Mutating a minibinder against an exonuclease domain-containing protein

The target is an exonuclease domain-containing protein: MTITGDVVFLDTETTGLDCYDRVWEVAAIRRDMAGRESKLHIQVQHAGSPPPKFREDYDRRFDRSGALPHTAAASALTEFLSGRPHIVGVNPAFDAQMLERLYVDAWVSEAPPWHYHLIDLPAVTIGVLLAHGHEVELPYRSDDLAARVGAPTREEDGTPRYARHTAMGDVLWARDWFDALSLTAWAASEE

The starting binder is: SYKEVIEMLVEVLEIIAKYDPDMKDVLEFVKEMADRDITDDEFLTVISEVFSYLRRFVEWLEENQ

Backbone model:
Amino acid sequence: MTITGDVVFLDTETTGLDCYDRVWEVAAIRRDMAGRESKLHIQVQHAGSPPPKFREDYDRRFDRSGALPHTAAASALTEFLSGRPHIVGVNPAFDAQMLERLYVDAWVSEAPPWHYHLIDLPAVTIGVLLAHGHEVELPYRSDDLAARVGAPTREEDGTPRYARHTAMGDVLWARDWFDALSLTAWAASEE
Amino acid sequence: SYKEVIEMLVEVLEIIAKYDPDMKDVLEFVKEMADRDITDDEFLTVISEVFSYLRRFVEWLEENQ
Repeated sequence: MTITGDVVFLDTETTGLDCYDRVWEVAAIRRDMAGRESKLHIQVQHAGSPPPKFREDYDRRFDRSGALPHTAAASALTEFLSGRPHIVGVNPAFDAQMLERLYVDAWVSEAPPWHYHLIDLPAVTIGVLLAHGHEVELPYRSDDLAARVGAPTREEDGTPRYARHTAMGDVLWARDWFDALSLTAWAASEE
Repeated sequence: SYKEVIEMLVEVLEIIAKYDPDMKDVLEFVKEMADRDITDDEFLTVISEVFSYLRRFVEWLEENQ
């Protein structure tokens, strides 16, 4: 069984969770129906900075001279998301909300370019686990859910698999997590 | 000119920042832009950031009447 449409693994980094907070980094990997992939990685001009616990990473990675103004960032996203692909991620409703702010800030009156059906990896994983007779405790931790279906964030020796809490690192994790859900080895083991 | 508008925004934001510390983040951003020759796209970015923050400040004032 195959998905009949393009998916985009997408993550944003923001200055925080409040109404005035904004995206400063967007990463995405788009996959077409033939399995061909393309990537987007941009940084966006913004006021403010992340909270202290994320500040060291932000200070190391934010490139002010390469960051796009809102209009250029929105234009790059619109081109990359042409054809209204579906966003796949961890709590992608948050990323969609933050990207909508970017589009408003960019003075774009058109509807955002992605399809409104978002694919939340934790929700899909819970459904798969329950369908196979496994228990799921709420609240969940996304890292734990991902690990249960074959996409842990750390190796057995504790070293990180991904640059977690960076936009591209979390996109790579989401892509592996999505692919792990379709692997039949663990899903078919009960027969 | 963009510089004249941005300098006026700095004056307004400095006044508001005396009452709302969150305003200091956007004030710093606007001051950095005031020191440069900025593009049309960068000017729009400044305007949008200022509006976003002022809208939040106005909403706060309305809630705290």

Nothing here has been measured; all structures and effects on binding are computed predictions.

1. Introduced into the starting binder, T45->L is predicted to be a severe setback for binding. T45, in the binder's third helix, rests against target H70 and forms a hydrogen bond to its backbone. With leucine there, the binder cannot be placed on the target with confidence. Leucine is larger and has no hydroxyl, so it probably forfeits the bond while crowding a closely fitted site. T45 stays.

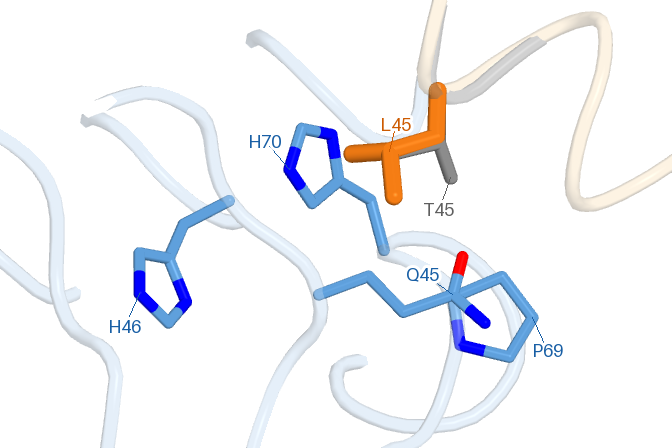
Binder mutation T45->L is laid onto the earlier design's pose, with the old side chain gray, the new one orange, and target Q45, H46, P69 and H70 blue. In every panel, a dashed line is a polar contact in that particular model; the text counts only contacts that most of the models share.

2. Predicted binding of the target deteriorates sharply after the binder mutation E49->G. One helical turn from T45, E49 lies against target H46, A47 and H70 and hydrogen-bonds to H70. The glycine candidate has no reliable bound arrangement. Removing the side chain would relieve a close approach to the like-charged target D105, but the lost contacts, and perhaps glycine's tendency to loosen a helix, appear to count for much more. E49 is retained.

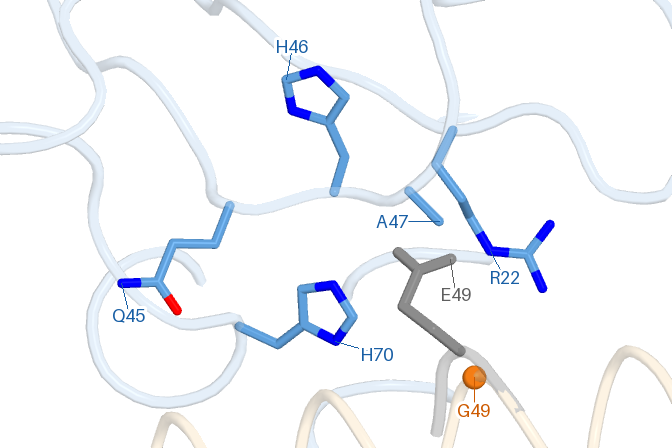
Binder mutation E49->G is laid onto the earlier design's pose beside target R22, Q45, H46, A47 and H70.

3. D20->Y in the binder, when compared with the running best, produces tighter predicted binding. The position lies in a loop, and neither aspartate nor tyrosine keeps up a consistent contact with the target, so the contacts do not explain the gain. This candidate becomes the running best.

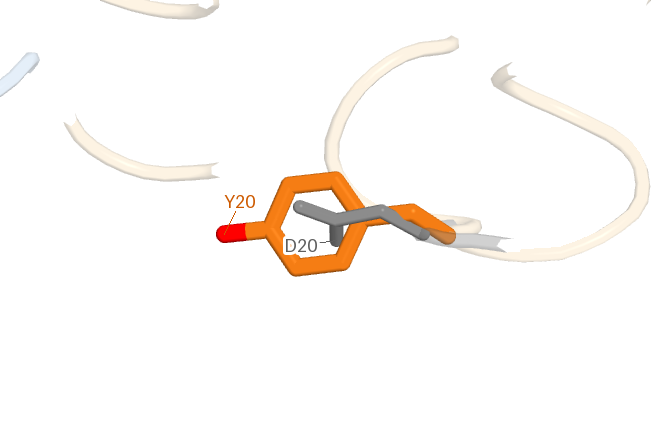
Binder mutation D20->Y is shown with no target residue near enough to be drawn.

4. A change is made to the binder's third helix: S52->N. The predicted outcome for binding is an improvement. In the running best, serine simply leans on target Y20. Asparagine keeps that contact and adds hydrogen bonds to the backbone of target Y20 and to target R22, in keeping with a longer side chain whose amide can both donate and accept. Elsewhere, binder D22 loses its hydrogen bond to target Y20, and binder Y53 and R56 part from target Y20 and C19, respectively. The new bonds seem to outweigh these losses, and N52 is carried forward.

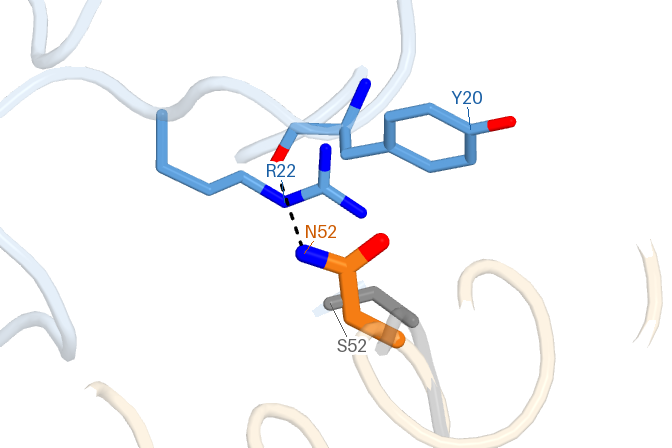
Binder mutation S52->N is shown with target Y20 and R22.

5. Should E59->I be adopted, the target is expected to be held more weakly. E59, late in the binder's third helix, forms a hydrogen bond to target Y20. The isoleucine side chain cannot make that bond and finds no lasting contact in its place, which is the likely cost. The mutation is set aside.

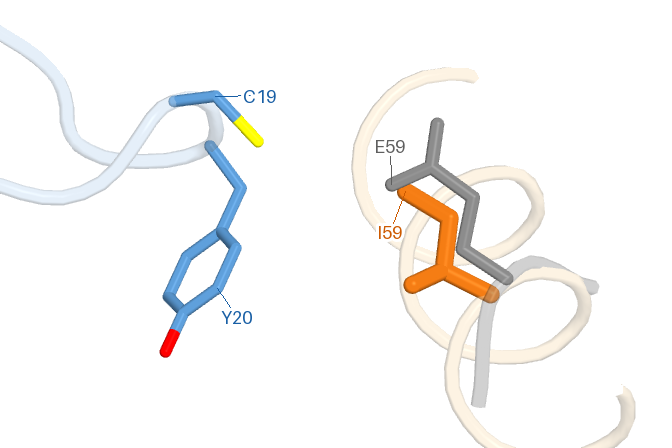
Binder mutation E59->I is shown with target C19 and Y20.

6. Introduced into the binder's second helix, F29->M is a predicted setback for binding. Both side chains lie against target Q45, H46 and A47, but with methionine the salt bridge from binder E32 to target R64 disappears, as does the hydrogen bond from binder E49 to target H70. A broad, rigid ring may seat the binder more precisely than a flexible chain, keeping nearby polar groups aligned. F29 stays.

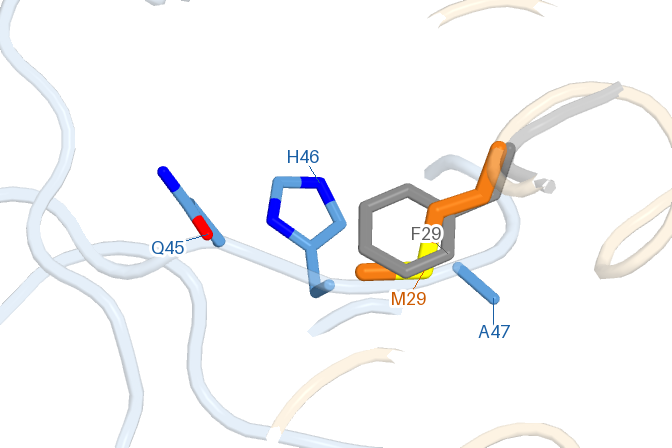
Binder mutation F29->M is shown with target Q45, H46 and A47.

7. Modelled binding of the target remains comparable after E32->D. At this position in the binder's second helix, either acid touches target R64 and forms a salt bridge with it. The long, flexible arginine can presumably accommodate a partner that is shorter by one methylene group. With no clear gain, the running best keeps E32.

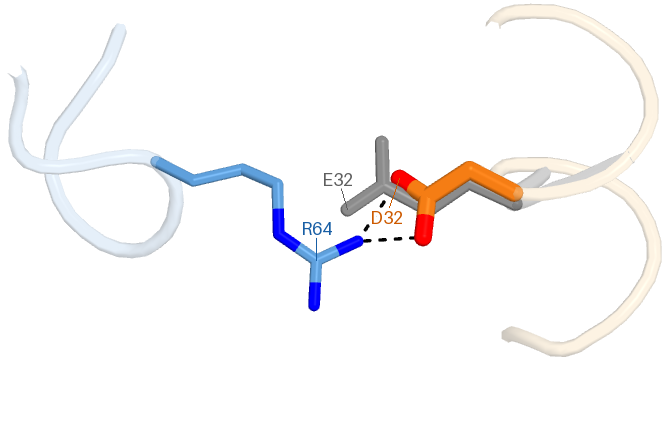
Binder mutation E32->D is shown with target R64.

8. T45->L, now in a binder carrying D20->Y and S52->N, produces far looser predicted binding than the running best. Threonine still sits against target H70 and bonds to its backbone, and the leucine candidate again lacks a dependable placement. The gains made elsewhere apparently do not relax the need for a small polar side chain here, and T45 is kept.

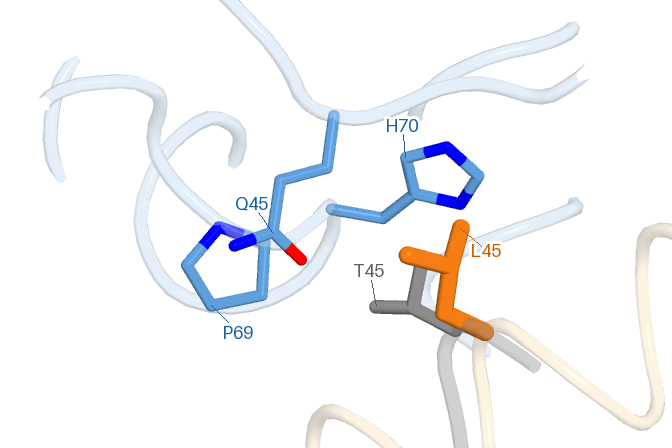
Binder mutation T45->L is shown with target Q45, P69 and H70.

9. The binder receives the mutation F29->V. The computed outcome for binding is a steep decline. Where phenylalanine covers target Q45, H46 and A47, valine leaves the binder's position on the target uncertain. Its short, branched side chain probably cannot span this stretch, and it is also less suited to a helix. That reading agrees with the smaller penalty for methionine, which has the reach but not the ring. F29 is retained.

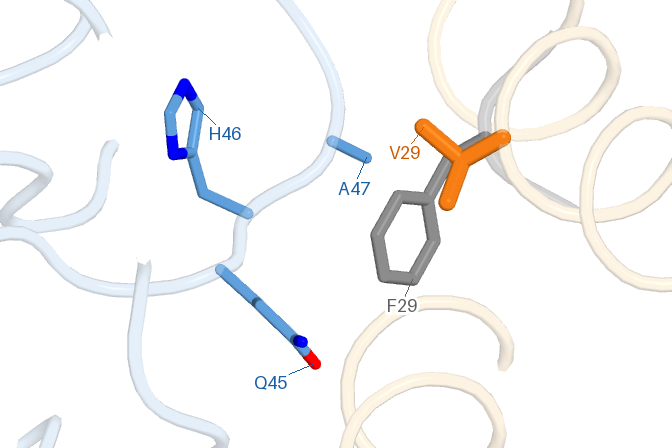
Binder mutation F29->V is laid onto the earlier design's pose beside target Q45, H46 and A47.

10. Should D25->V be adopted, the target is predicted to be held about as tightly as before. D25, in the binder's second helix, touches target G48. Valine meets the neighbouring target A47 instead, while binder Y53 loses its own contact with that alanine. The packing seems to be redistributed without net benefit, and D25 remains.

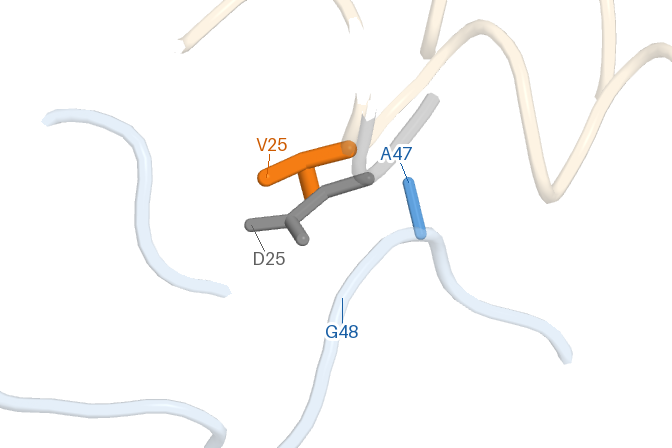
Binder mutation D25->V is shown with target A47 and G48.

11. Introduced into the running best, E59->L is a setback for predicted binding. Leucine, unlike isoleucine, does settle against target Y20, but it too gives up the hydrogen bond made by binder E59. Together the two candidates suggest that nonpolar contact with this tyrosine is no substitute for a polar partner. The mutation is not kept.

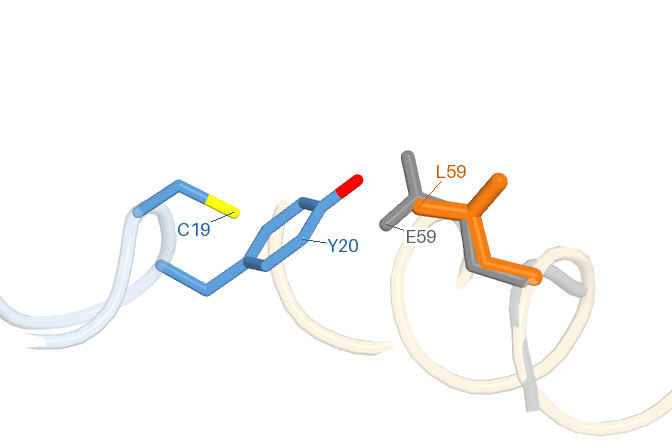
Binder mutation E59->L is shown with target C19 and Y20.

12. Predicted binding of the target improves after the binder mutation E59->D. Aspartate preserves the hydrogen bond to target Y20 and also lies against that residue, although binder N52 ceases to pack there. The shorter acid may allow a closer approach while giving up less flexibility on binding. It combines the kinds of contact that glutamate and leucine each offer alone, and D59 joins the running best.

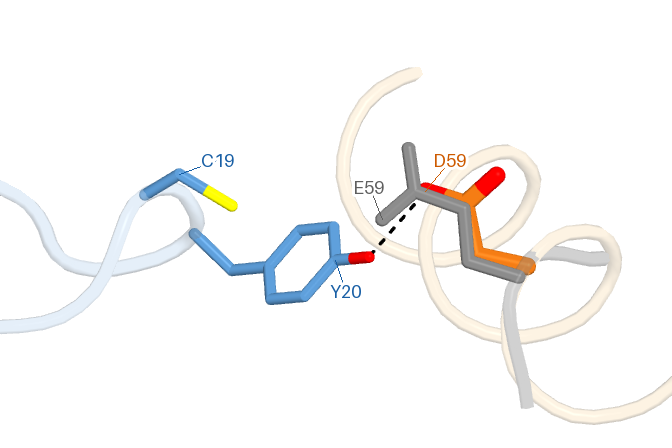
Binder mutation E59->D is shown with target C19 and Y20.

13. D41->V in the binder, set against the running best, produces much looser modelled binding. D41, early in the third helix, touches target P69 and T71 and forms a hydrogen bond to T71. Valine touches the same residues but cannot make the bond. Because the packing survives, the large penalty points to the carboxylate and its hydrogen bond as the important features. D41 stays.

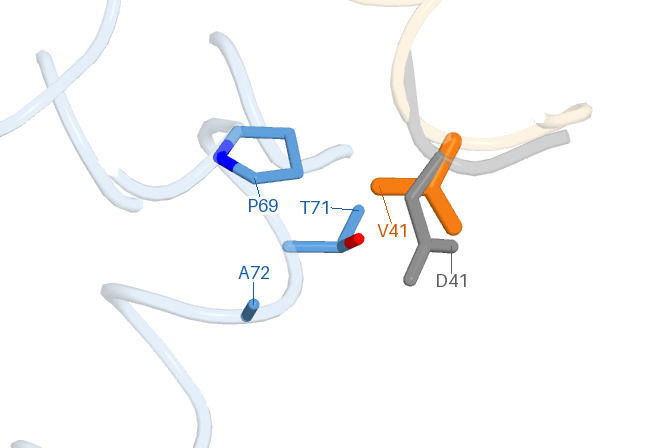
Binder mutation D41->V is shown with target P69, T71 and A72.

14. The mutation R55->K is made in the binder's third helix. The predicted outcome for binding is essentially no change. Arginine and lysine both only graze target Y20, so exchanging one positive side chain for another probably disturbs little. The running best keeps R55.

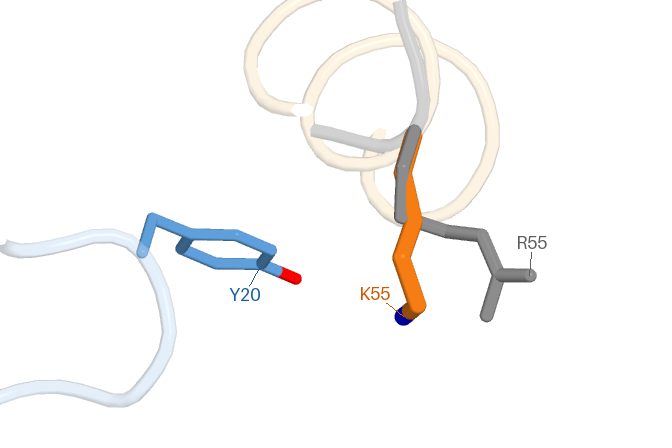
Binder mutation R55->K is shown with target Y20.

15. With I47->V in the binder, the target is expected to be held about equally tightly. I47, in the third helix, only brushes target W107, whereas valine rests against it. The added contact brings no evident advantage, which suggests that either branched hydrophobic residue serves here. I47 is retained.

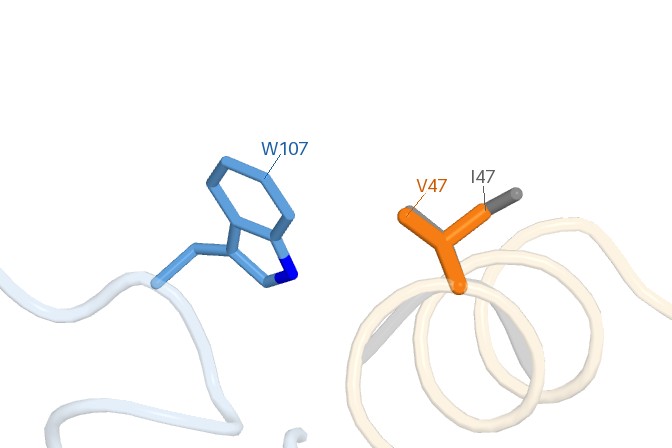
Binder mutation I47->V is shown with target W107.

The best design overall is candidate 12, which carries D20->Y, S52->N and E59->D. It is predicted to bind far better than the starting binder, and its interface is modelled with confidence.

Its sequence is: SYKEVIEMLVEVLEIIAKYYPDMKDVLEFVKEMADRDITDDEFLTVISEVFNYLRRFVDWLEENQ

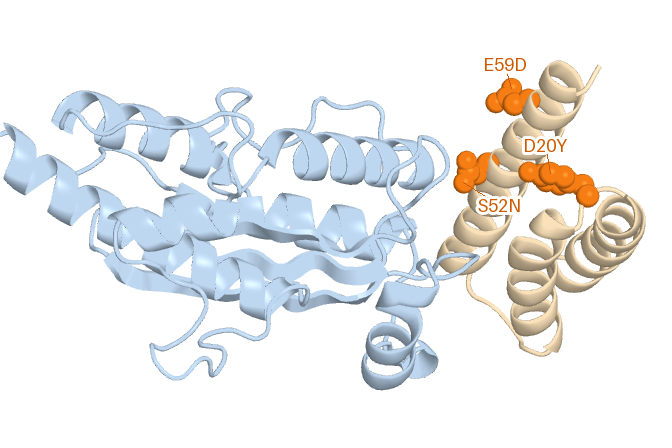
The whole final complex is shown with the target pale blue, the binder pale orange, and the side chains introduced by D20->Y, S52->N and E59->D as orange spheres.

The predictions favor a binder that meets this target with well-placed polar side chains along its third helix: an aspartate at 41 for target T71, a threonine at 45 for the backbone of target H70, and a glutamate at 49 for target H70 and the backbone of A47. At the target loop bearing Y20 and R22, they prefer an amide at binder position 52 and a short acid at 59. On the second helix, the aromatic ring at 29 suits target Q45, H46 and A47. Tyrosine at binder position 20 is also favored, for no reason visible in the contacts.

Binder E42 bonds to target Q45, binder L44 lies against target W107, and binder S48 bonds to target W107 and the backbone of D105, but these positions are untested. Binder positions 25, 32, 47 and 55 each tolerate the one mutation tried. The changes to avoid, as far as the predictions go, are replacing a hydrogen-bonding side chain at 41, 45 or 59 with an aliphatic one, cutting 49 back to glycine, and exchanging the ring at 29 for a smaller or more flexible group.